# Nanobody variants against nucleoid-associated protein ADM99_04820

The target is nucleoid-associated protein ADM99_04820 from Chloroflexota.

Target sequence: MAKGFNRPMGMGGGMGGGGMMSQFKKLQEQMEAAQARLTEMTVTSSVGGGAVQVTMTGDQRCKSVIIDPELLKDADADMLQDLILSAVNQALDKSRDLTSQEMGPLASGLPF

Starting nanobody (VHH), numbered sequentially along the chain: EVKLVESGGGLVQPGGSLRLSCAASGFTFGFFSMGWYRQTPGKQRDLVADILTTGTTDYGDSVKGRFTISRDNTKNTVYLQMNSLKPEDTAVYYCARLTIGDGHDDIYWGQGTQVTVSS

The two are predicted to dock like this:
Amino acid sequence: MAKGFNRPMGMGGGMGGGGMMSQFKKLQEQMEAAQARLTEMTVTSSVGGGAVQVTMTGDQRCKSVIIDPELLKDADADMLQDLILSAVNQALDKSRDLTSQEMGPLASGLPF
Amino acid sequence: EVKLVESGGGLVQPGGSLRLSCAASGFTFGFFSMGWYRQTPGKQRDLVADILTTGTTDYGDSVKGRFTISRDNTKNTVYLQMNSLKPEDTAVYYCARLTIGDGHDDIYWGQGTQVTVSS
């Protein structure tokens, strides 16, 4: 749930103690930094012995698709489609693991 | 601290099988990809197999079809089933917690377990 503009008026608005708010702010900054890093970090899948490679960001934006020209000499459309499907799915799996790796420890350290 | 403890190595004849286990502690196992590497004297550690948190696996070319990596997140354990062993498979096998993504050098290693394939 987004908390950027709507705060509970009667539940948390009067909460004192700079130490508690400082810890929440630090955690929020760490999570925002991790999310920013994920948009720049990449993973690369490789299938068919390197014939098809897909590079994807941690937030699952595809950055490149590289196809070995030697594959195009011998492949029909069905074989190429299967390799691309495999490469995309592998890249998606790796992107998910990248998120787990970068965000998991921060989420497990939340104070509730 | 991250701790990885390998077991299951030993001496086996060619064509035989071994199952390696790696007990992990000191981190939340389910958030990380895991792998097995092997090293012969004087060489760098080579990837044998890795397994993502989703269960997706990848293998080095020399072991495809003979080795199977698996994980049990409820036991914080990763396994390597090694079948049809060859003398070339003789090495120290290391469990590893992997860092995924460009620019990552933080692989955490176990102590290793010796596998010897000899007649």
């Amino acid at each position: 749930m987004a908390k950027g503009f709507n705060r509970p008026m009667g539940m948390g608005g009067g909460m004192g103690g700079g130490g508690m708010m400082s810890q929440f702010k630090k955690l929020q900054e760490q999570m925002e930094a991790a999310q920013a890093r994920l948009t720049e970090m990449t993973v690369t899948s490789s299938v068919g012995g390197g014939a098809v490679q897909v590079t994807m960001t941690g937030d699952q934006r595809c950055k490149s698709v590289i196809i070995d020209p030697e594959l195009l000499k011998d492949a029909d459309a069905d074989m190429l489609q299967d390799l691309i499907l495999s490469a995309v799915n592998q890249a998606l799996d790796k992107s998910r693991d990248l998120t787990s790796q970068e965000m998991g420890p921060l989420a497990s350290g939340l104070p509730f | 601290e991250v701790k990885l403890v390998e077991s299951g190595g030993g001496l086996v004849q060619p064509g035989g099988s071994l199952r390696l286990s790696c007990a992990a502690s000191g981190f939340t196992f389910g958030f990380f990809s895991m792998g097995w590497y092997r090293q012969t004297p004087g060489k760098q550690r080579d990837l044998v197999a890795d397994i993502l948190t989703t269960g997706t696996t990848d293998y080095g070319d020399s072991v495809k079809g003979r080795f199977t990596i698996s994980r049990d997140n409820t036991k914080n354990t990763v396994y390597l089933q090694m079948n049809s062993l060859k003398p070339e498979d003789t090495a120290v096998y290391y469990c590893a917690r992997l860092t995924i993504g460009d620019g990552h050098d933080d692989i955490y290693w176990g102590q290793g377990t010796q596998v010897t394939v000899s007649s």

All structures and effects on binding described here come from computed models of the complex, not from measurements.

## CDR1 and CDR3 contacts

The first mutant is Phe31→Arg. In CDR1, the binder's Phe31 lies against target Gly104, Pro105 and Ser108, and its backbone hydrogen-bonds to target Ser100. The mutant is predicted to bind worse, so the starting design stays. The model cannot place it reliably on the target. The small helical residues here probably offer a shallow surface that a flat ring covers better than a flexible, charged chain.

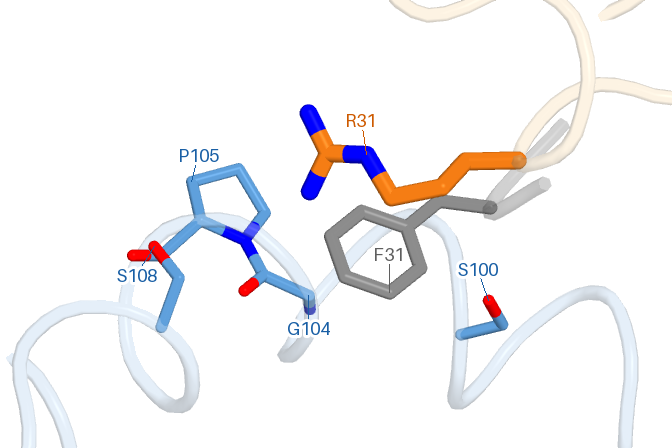
Binder mutation Phe31→Arg beside target Ser100, Gly104, Pro105 and Ser108, with the old side chain gray, the new one orange and the target's residues blue. Only one of the repeated predictions is pictured each time, with dashes for its possible hydrogen bonds; a bond that most other predictions lack is treated as absent in the text.

His104→Tyr changes a CDR3 residue that rests on target Met41. The modelled interface improves, and this becomes the best design so far. The tyrosine still rests on Met41, while binder Asp102 gains packing against target Thr42 and Val43 and a hydrogen bond to the backbone of target Thr44. The larger ring may suit the methionine better and help settle the loop along the neighboring strand.

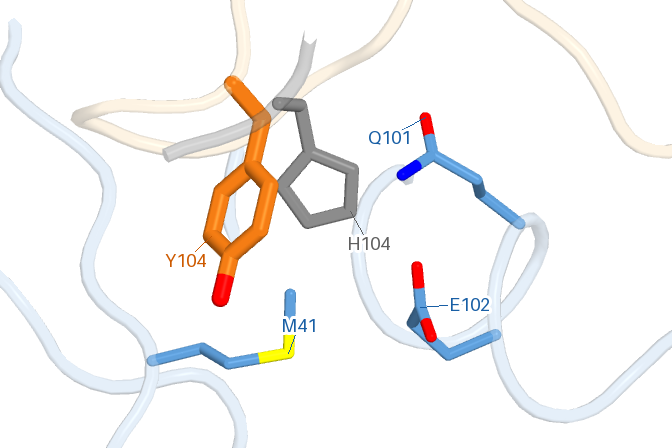
Binder mutation His104→Tyr with target Met41, Gln101 and Glu102.

Asp102→Tyr alters the same loop. The binder's aspartate pairs backbone to backbone with target Thr42, hydrogen-bonds to Thr42 and Thr44, including the latter's backbone, and sits against Thr42 and Val43. This mutant ranks far lower than the best design so far and is dropped. No dependable binding arrangement emerges. A short carboxylate is well suited to accepting hydrogen bonds from threonine hydroxyls and backbone amides, and a bulky phenol probably cannot reproduce that geometry.

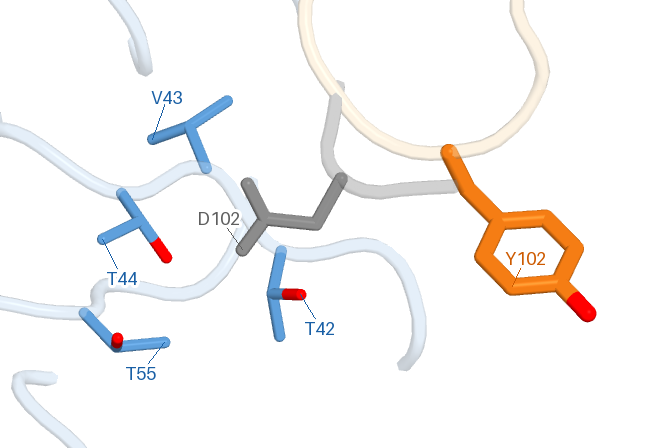
Binder mutation Asp102→Tyr with target Thr42, Val43, Thr44 and Thr55.

Back in CDR1, Phe32→Met replaces a ring that contacts target Gln101 and Pro105. The modelled interface deteriorates sharply, and Phe32 is kept. The mutant's position on the target is uncertain. Methionine is also hydrophobic, which suggests that the site depends on the shape or rigidity of the ring as well.

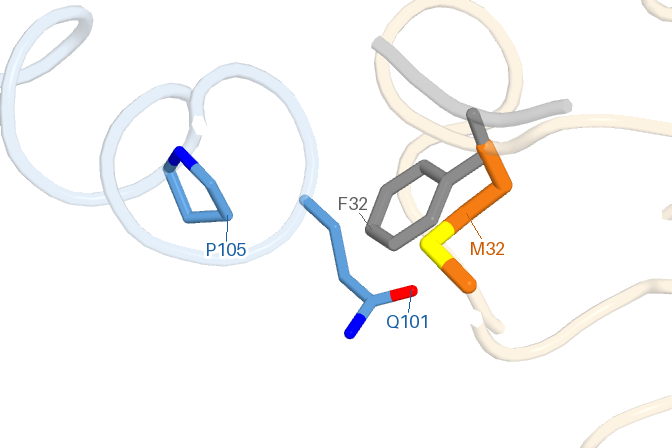
Binder mutation Phe32→Met with target Gln101 and Pro105.

## The target helix and the loops nearby

Thr54→His changes a CDR2 residue that only grazes target Asp93, Arg96 and Asp97. The mutant outperforms the best design so far in silico, and His54 is carried forward with Tyr104. The histidine lies against target Asp93 and Arg96. Its ring probably spans a gap that threonine leaves open, while being polar enough for this charged face of the helix.

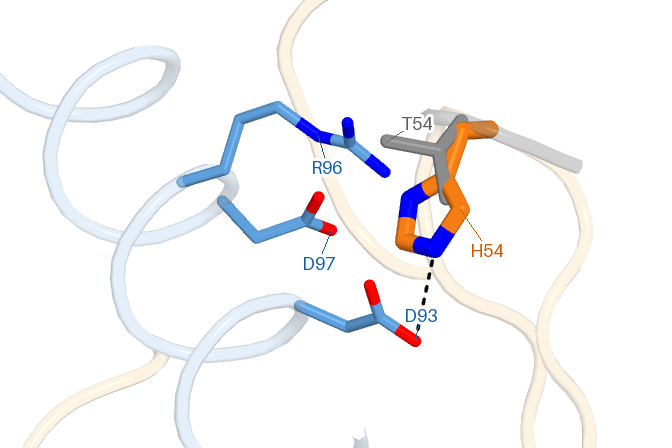
Binder mutation Thr54→His with target Asp93, Arg96 and Asp97.

At the base of CDR3, Arg97→Met replaces a binder residue that has only marginal contact with target Phe112. Predicted binding is much worse, so the arginine stays. The model finds no convincing placement for the mutant, and so slight a contact does not explain the loss. The arginine may instead support the shape of the binder's own loops.

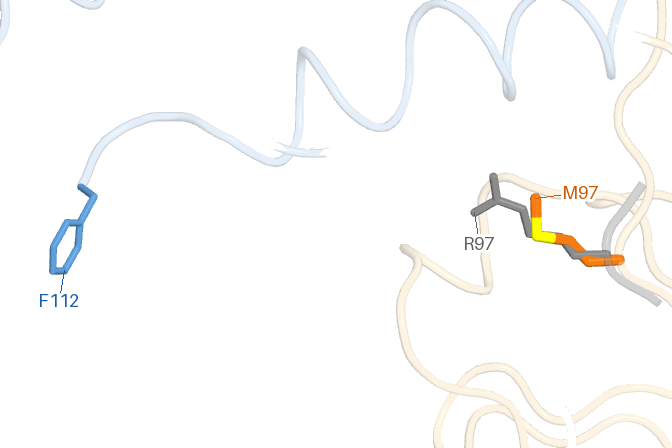
Binder mutation Arg97→Met with target Phe112.

Phe32→Leu returns to the CDR1 ring, which in the best design so far touches target Phe112 as well as Gln101 and Pro105. The mutant scores far below that design and is discarded. Its contacts cannot be read with any certainty. Like methionine, leucine keeps a hydrophobic character without a flat aromatic face, which is probably what fits against the target's proline and phenylalanine.

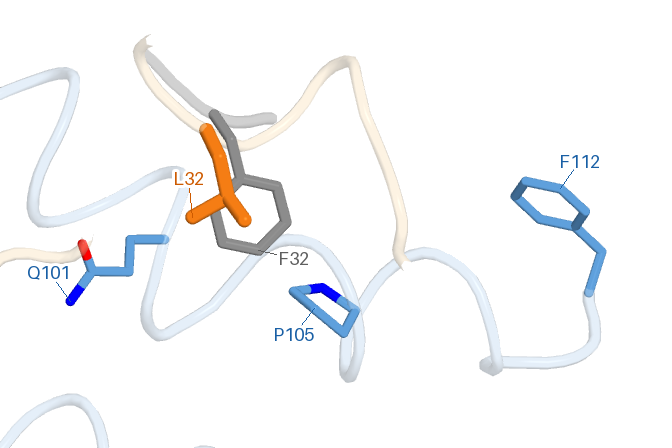
Binder mutation Phe32→Leu with target Gln101, Pro105 and Phe112.

Gly30→Asp + Tyr104→Trp changes CDR1 and CDR3 together. Binder Gly30 just brushes target Ser100, and binder Tyr104 leans on target Met41. The pair ranks lower, and neither mutation is kept. Asp30 remains at the fringe of Ser100, Trp104 still meets Met41, and binder Ile100 gains contact with target Lys94. These contacts do not account for the decline. Lost glycine flexibility, the added charge or the bulk of the indole could each contribute.

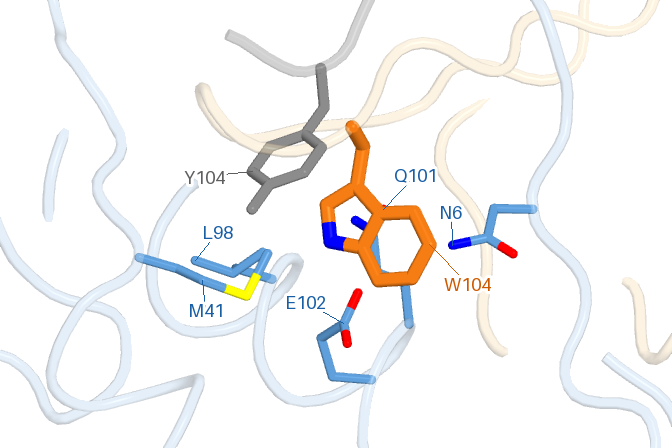
Binder mutation Tyr104→Trp with target Asn6, Met41, Leu98, Gln101 and Glu102.

## Polar contacts on the helix and strand

Thr53→Tyr replaces a CDR2 residue that sits against target Asp97 and hydrogen-bonds to it through both backbone and side chain. The mutant underperforms by a wide margin in silico, and Thr53 remains. No well-defined complex is predicted. Tyrosine also has a hydroxyl, but holds it much farther from the backbone, so it probably cannot make the same close grip on the aspartate.

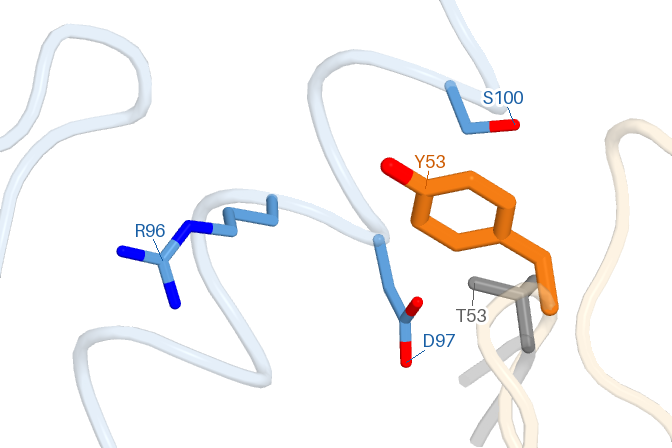
Binder mutation Thr53→Tyr with target Arg96, Asp97 and Ser100.

Asp102→Met revisits the CDR3 residue that runs along target Thr42, Val43 and Thr44 and hydrogen-bonds to both threonines. It ranks far below the best design so far and is set aside. The model leaves its docking unresolved. Since slender methionine fares poorly just as bulky tyrosine does, the likely common cause is loss of the carboxylate's hydrogen bonds.

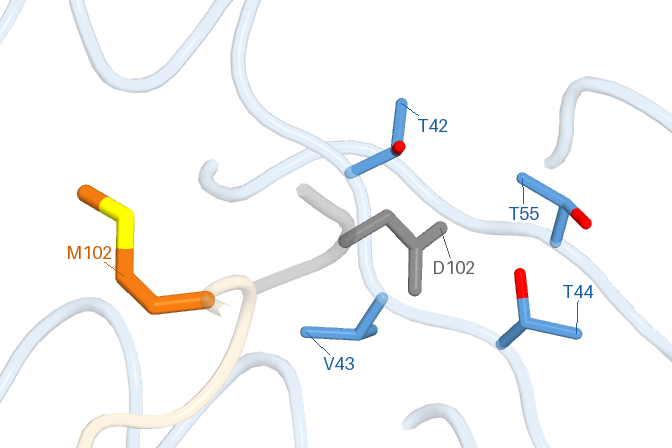
Binder mutation Asp102→Met, laid onto the earlier design's pose, with target Thr42, Val43, Thr44 and Thr55.

## The surface around target Pro105

Phe32→Val puts a small, branched side chain in place of the binder ring that meets target Gln101, Pro105 and Phe112. The modelled interface deteriorates greatly, and the mutation is not retained. There is no trustworthy pose to inspect. Valine probably lacks both the reach and the flat surface needed here, consistent with the methionine and leucine results.

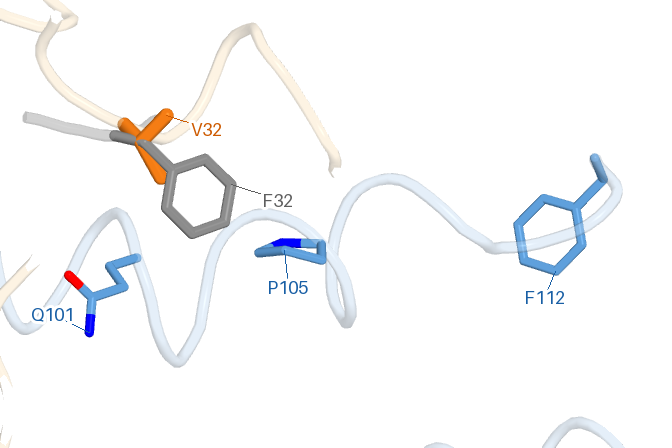
Binder mutation Phe32→Val with target Gln101, Pro105 and Phe112.

Next door, Phe31→Trp enlarges the binder ring that covers target Gly104, Pro105 and Ser108. This mutant is predicted to bind worse, leaving Phe31 in place. Tryptophan keeps those contacts and the backbone hydrogen bond to target Ser100. However, binder Phe32 loses contact with target Pro105, and binder His54 with target Asp93. The larger ring may shift the nanobody enough to loosen its packing elsewhere.

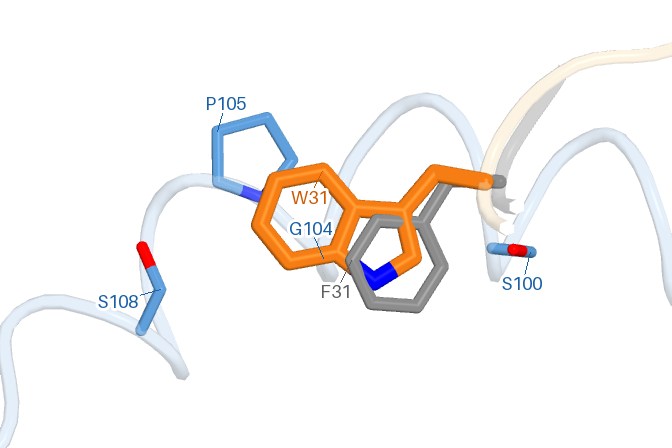
Binder mutation Phe31→Trp with target Ser100, Gly104, Pro105 and Ser108.

Phe31→Tyr + Asp102→Met adds a hydroxyl to that same ring over target Gly104, Pro105 and Ser108, and removes the carboxylate bonded to target Thr42 and Thr44. The combination scores far below the best design so far and is dropped. The prediction settles on no clear binding mode. Asp102→Met causes a large loss by itself and could explain this one, so the effect of Tyr31 remains unknown.

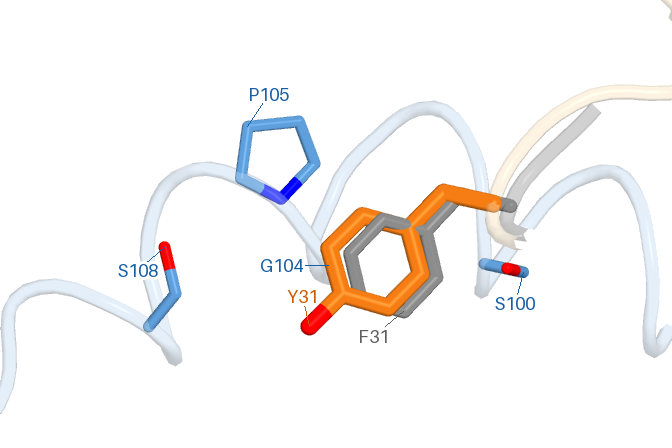
Binder mutation Phe31→Tyr with target Ser100, Gly104, Pro105 and Ser108.

## The target's aspartates and C-terminal tail

Gly26→Tyr + Leu52→His pairs mutations in CDR1 and CDR2. Binder Gly26 is barely within reach of target Pro111 and Phe112, while binder Leu52 lies against target Asp93 and Asp97. The mutant underperforms in silico, and both original residues stay. Tyr26 finds no consistent partner on the target. His52 keeps the leucine's contacts and adds a hydrogen bond to Asp97, and binder Thr53 gains contact with target Ser100.

Against those gains, binder Ser33 and Thr56 lose their hydrogen bonds to target Asp97 and Asp93 respectively, and binder Phe32 comes away from target Pro105. The histidine may disturb the arrangement around the aspartates, though neither mutation is tested alone.

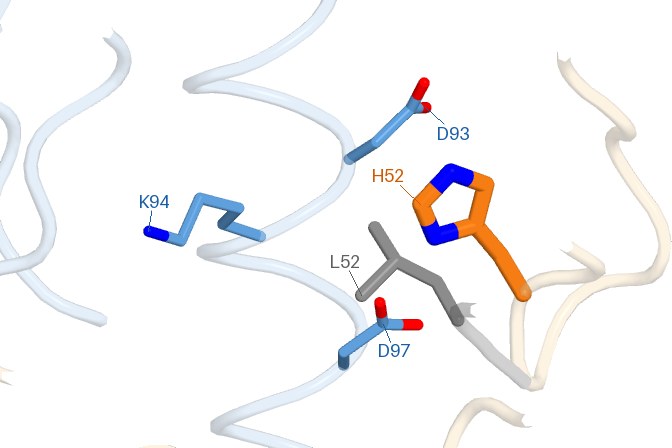
Binder mutation Leu52→His with target Asp93, Lys94 and Asp97.

Thr56→Ser trims a methyl group from a CDR2 residue that hydrogen-bonds to target Asp93. The ranking is essentially unchanged, and the best design so far keeps its threonine. Serine makes the same hydrogen bond, which suggests that the methyl contributes little.

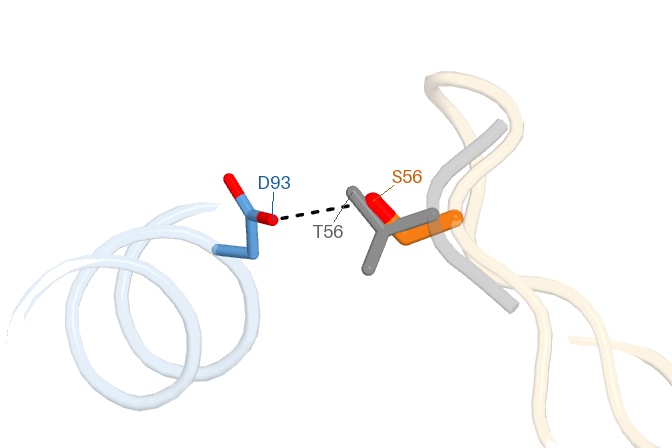
Binder mutation Thr56→Ser with target Asp93.

Thr28→Ser + Ser33→Ala makes two CDR1 side chains smaller. Binder Thr28 touches target Leu110 and hydrogen-bonds to the backbone of target Pro111 through its own backbone and side chain, while binder Ser33 hydrogen-bonds to target Asp97. The mutant ranks higher, and both mutations are carried forward.

Ser28 keeps the threonine's contacts and also meets target Pro105. Ala33 gives up the hydrogen bond and scarcely reaches Asp97, and binder Ile100 gains contact with target Lys94. Smaller side chains may let the loop sit closer to the target, but the gain cannot be assigned to either mutation.

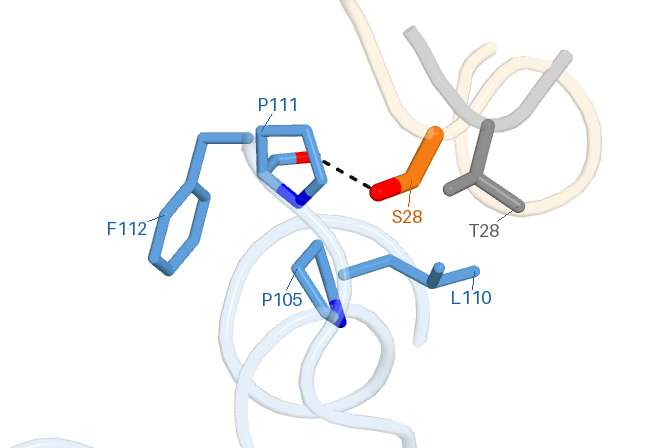
Binder mutation Thr28→Ser with target Pro105, Leu110, Pro111 and Phe112.

## The whole interface

The best design overall carries Thr28→Ser + Ser33→Ala + Thr54→His + His104→Tyr. It ranks far above the starting design, and its interface is predicted with confidence.

Final sequence: EVKLVESGGGLVQPGGSLRLSCAASGFSFGFFAMGWYRQTPGKQRDLVADILTHGTTDYGDSVKGRFTISRDNTKNTVYLQMNSLKPEDTAVYYCARLTIGDGYDDIYWGQGTQVTVSS

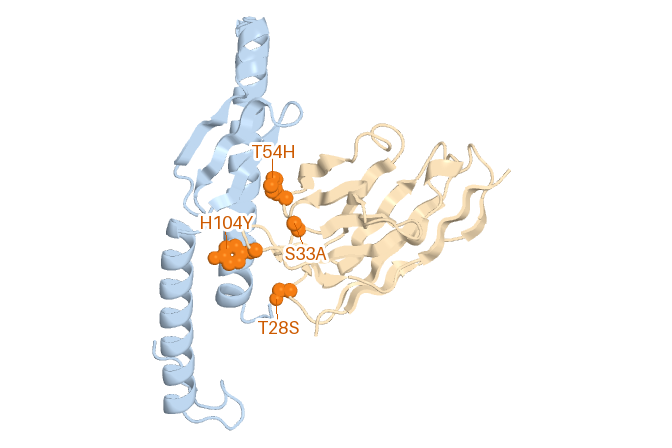
The whole final complex, with the target pale blue, the binder pale orange and the side chains that differ from the start shown as orange spheres.

The predictions favor a binder that covers the surface around target Pro105 with the aromatic rings of CDR1. Phenylalanine at binder position 32 is strongly preferred over methionine, leucine or valine, and at position 31 it is preferred over arginine or tryptophan. A small hydroxyl residue at position 28 ties the loop to the backbone of target Pro111, with Ser28 and Ala33 favored as a pair.

Against target Asp93 and Asp97, the models favor a short hydrogen-bond donor, threonine, at binder position 53 and the longer reach of histidine at 54. In the final complex both hydrogen-bond to target Asp97, with binder Leu52 packed alongside. Position 56 accepts serine or threonine about equally.

In CDR3, the predictions favor aspartate at position 102 to bond with the target strand from Thr42 to Thr44, and tyrosine over histidine at 104 to cover target Met41. Binder Ile100, which is never varied, rests on target Lys94 and Leu98 and hydrogen-bonds through its backbone to target Gln101.

The changes to avoid, by these predictions, are removing the binder's ring at 32 or its carboxylate at 102, putting a large ring at 53, and swapping Arg97 for a nonpolar chain even though it hardly meets the target. A new hydrogen bond or a larger side chain is best judged by what happens across the whole modelled interface, since a local gain can come with losses elsewhere.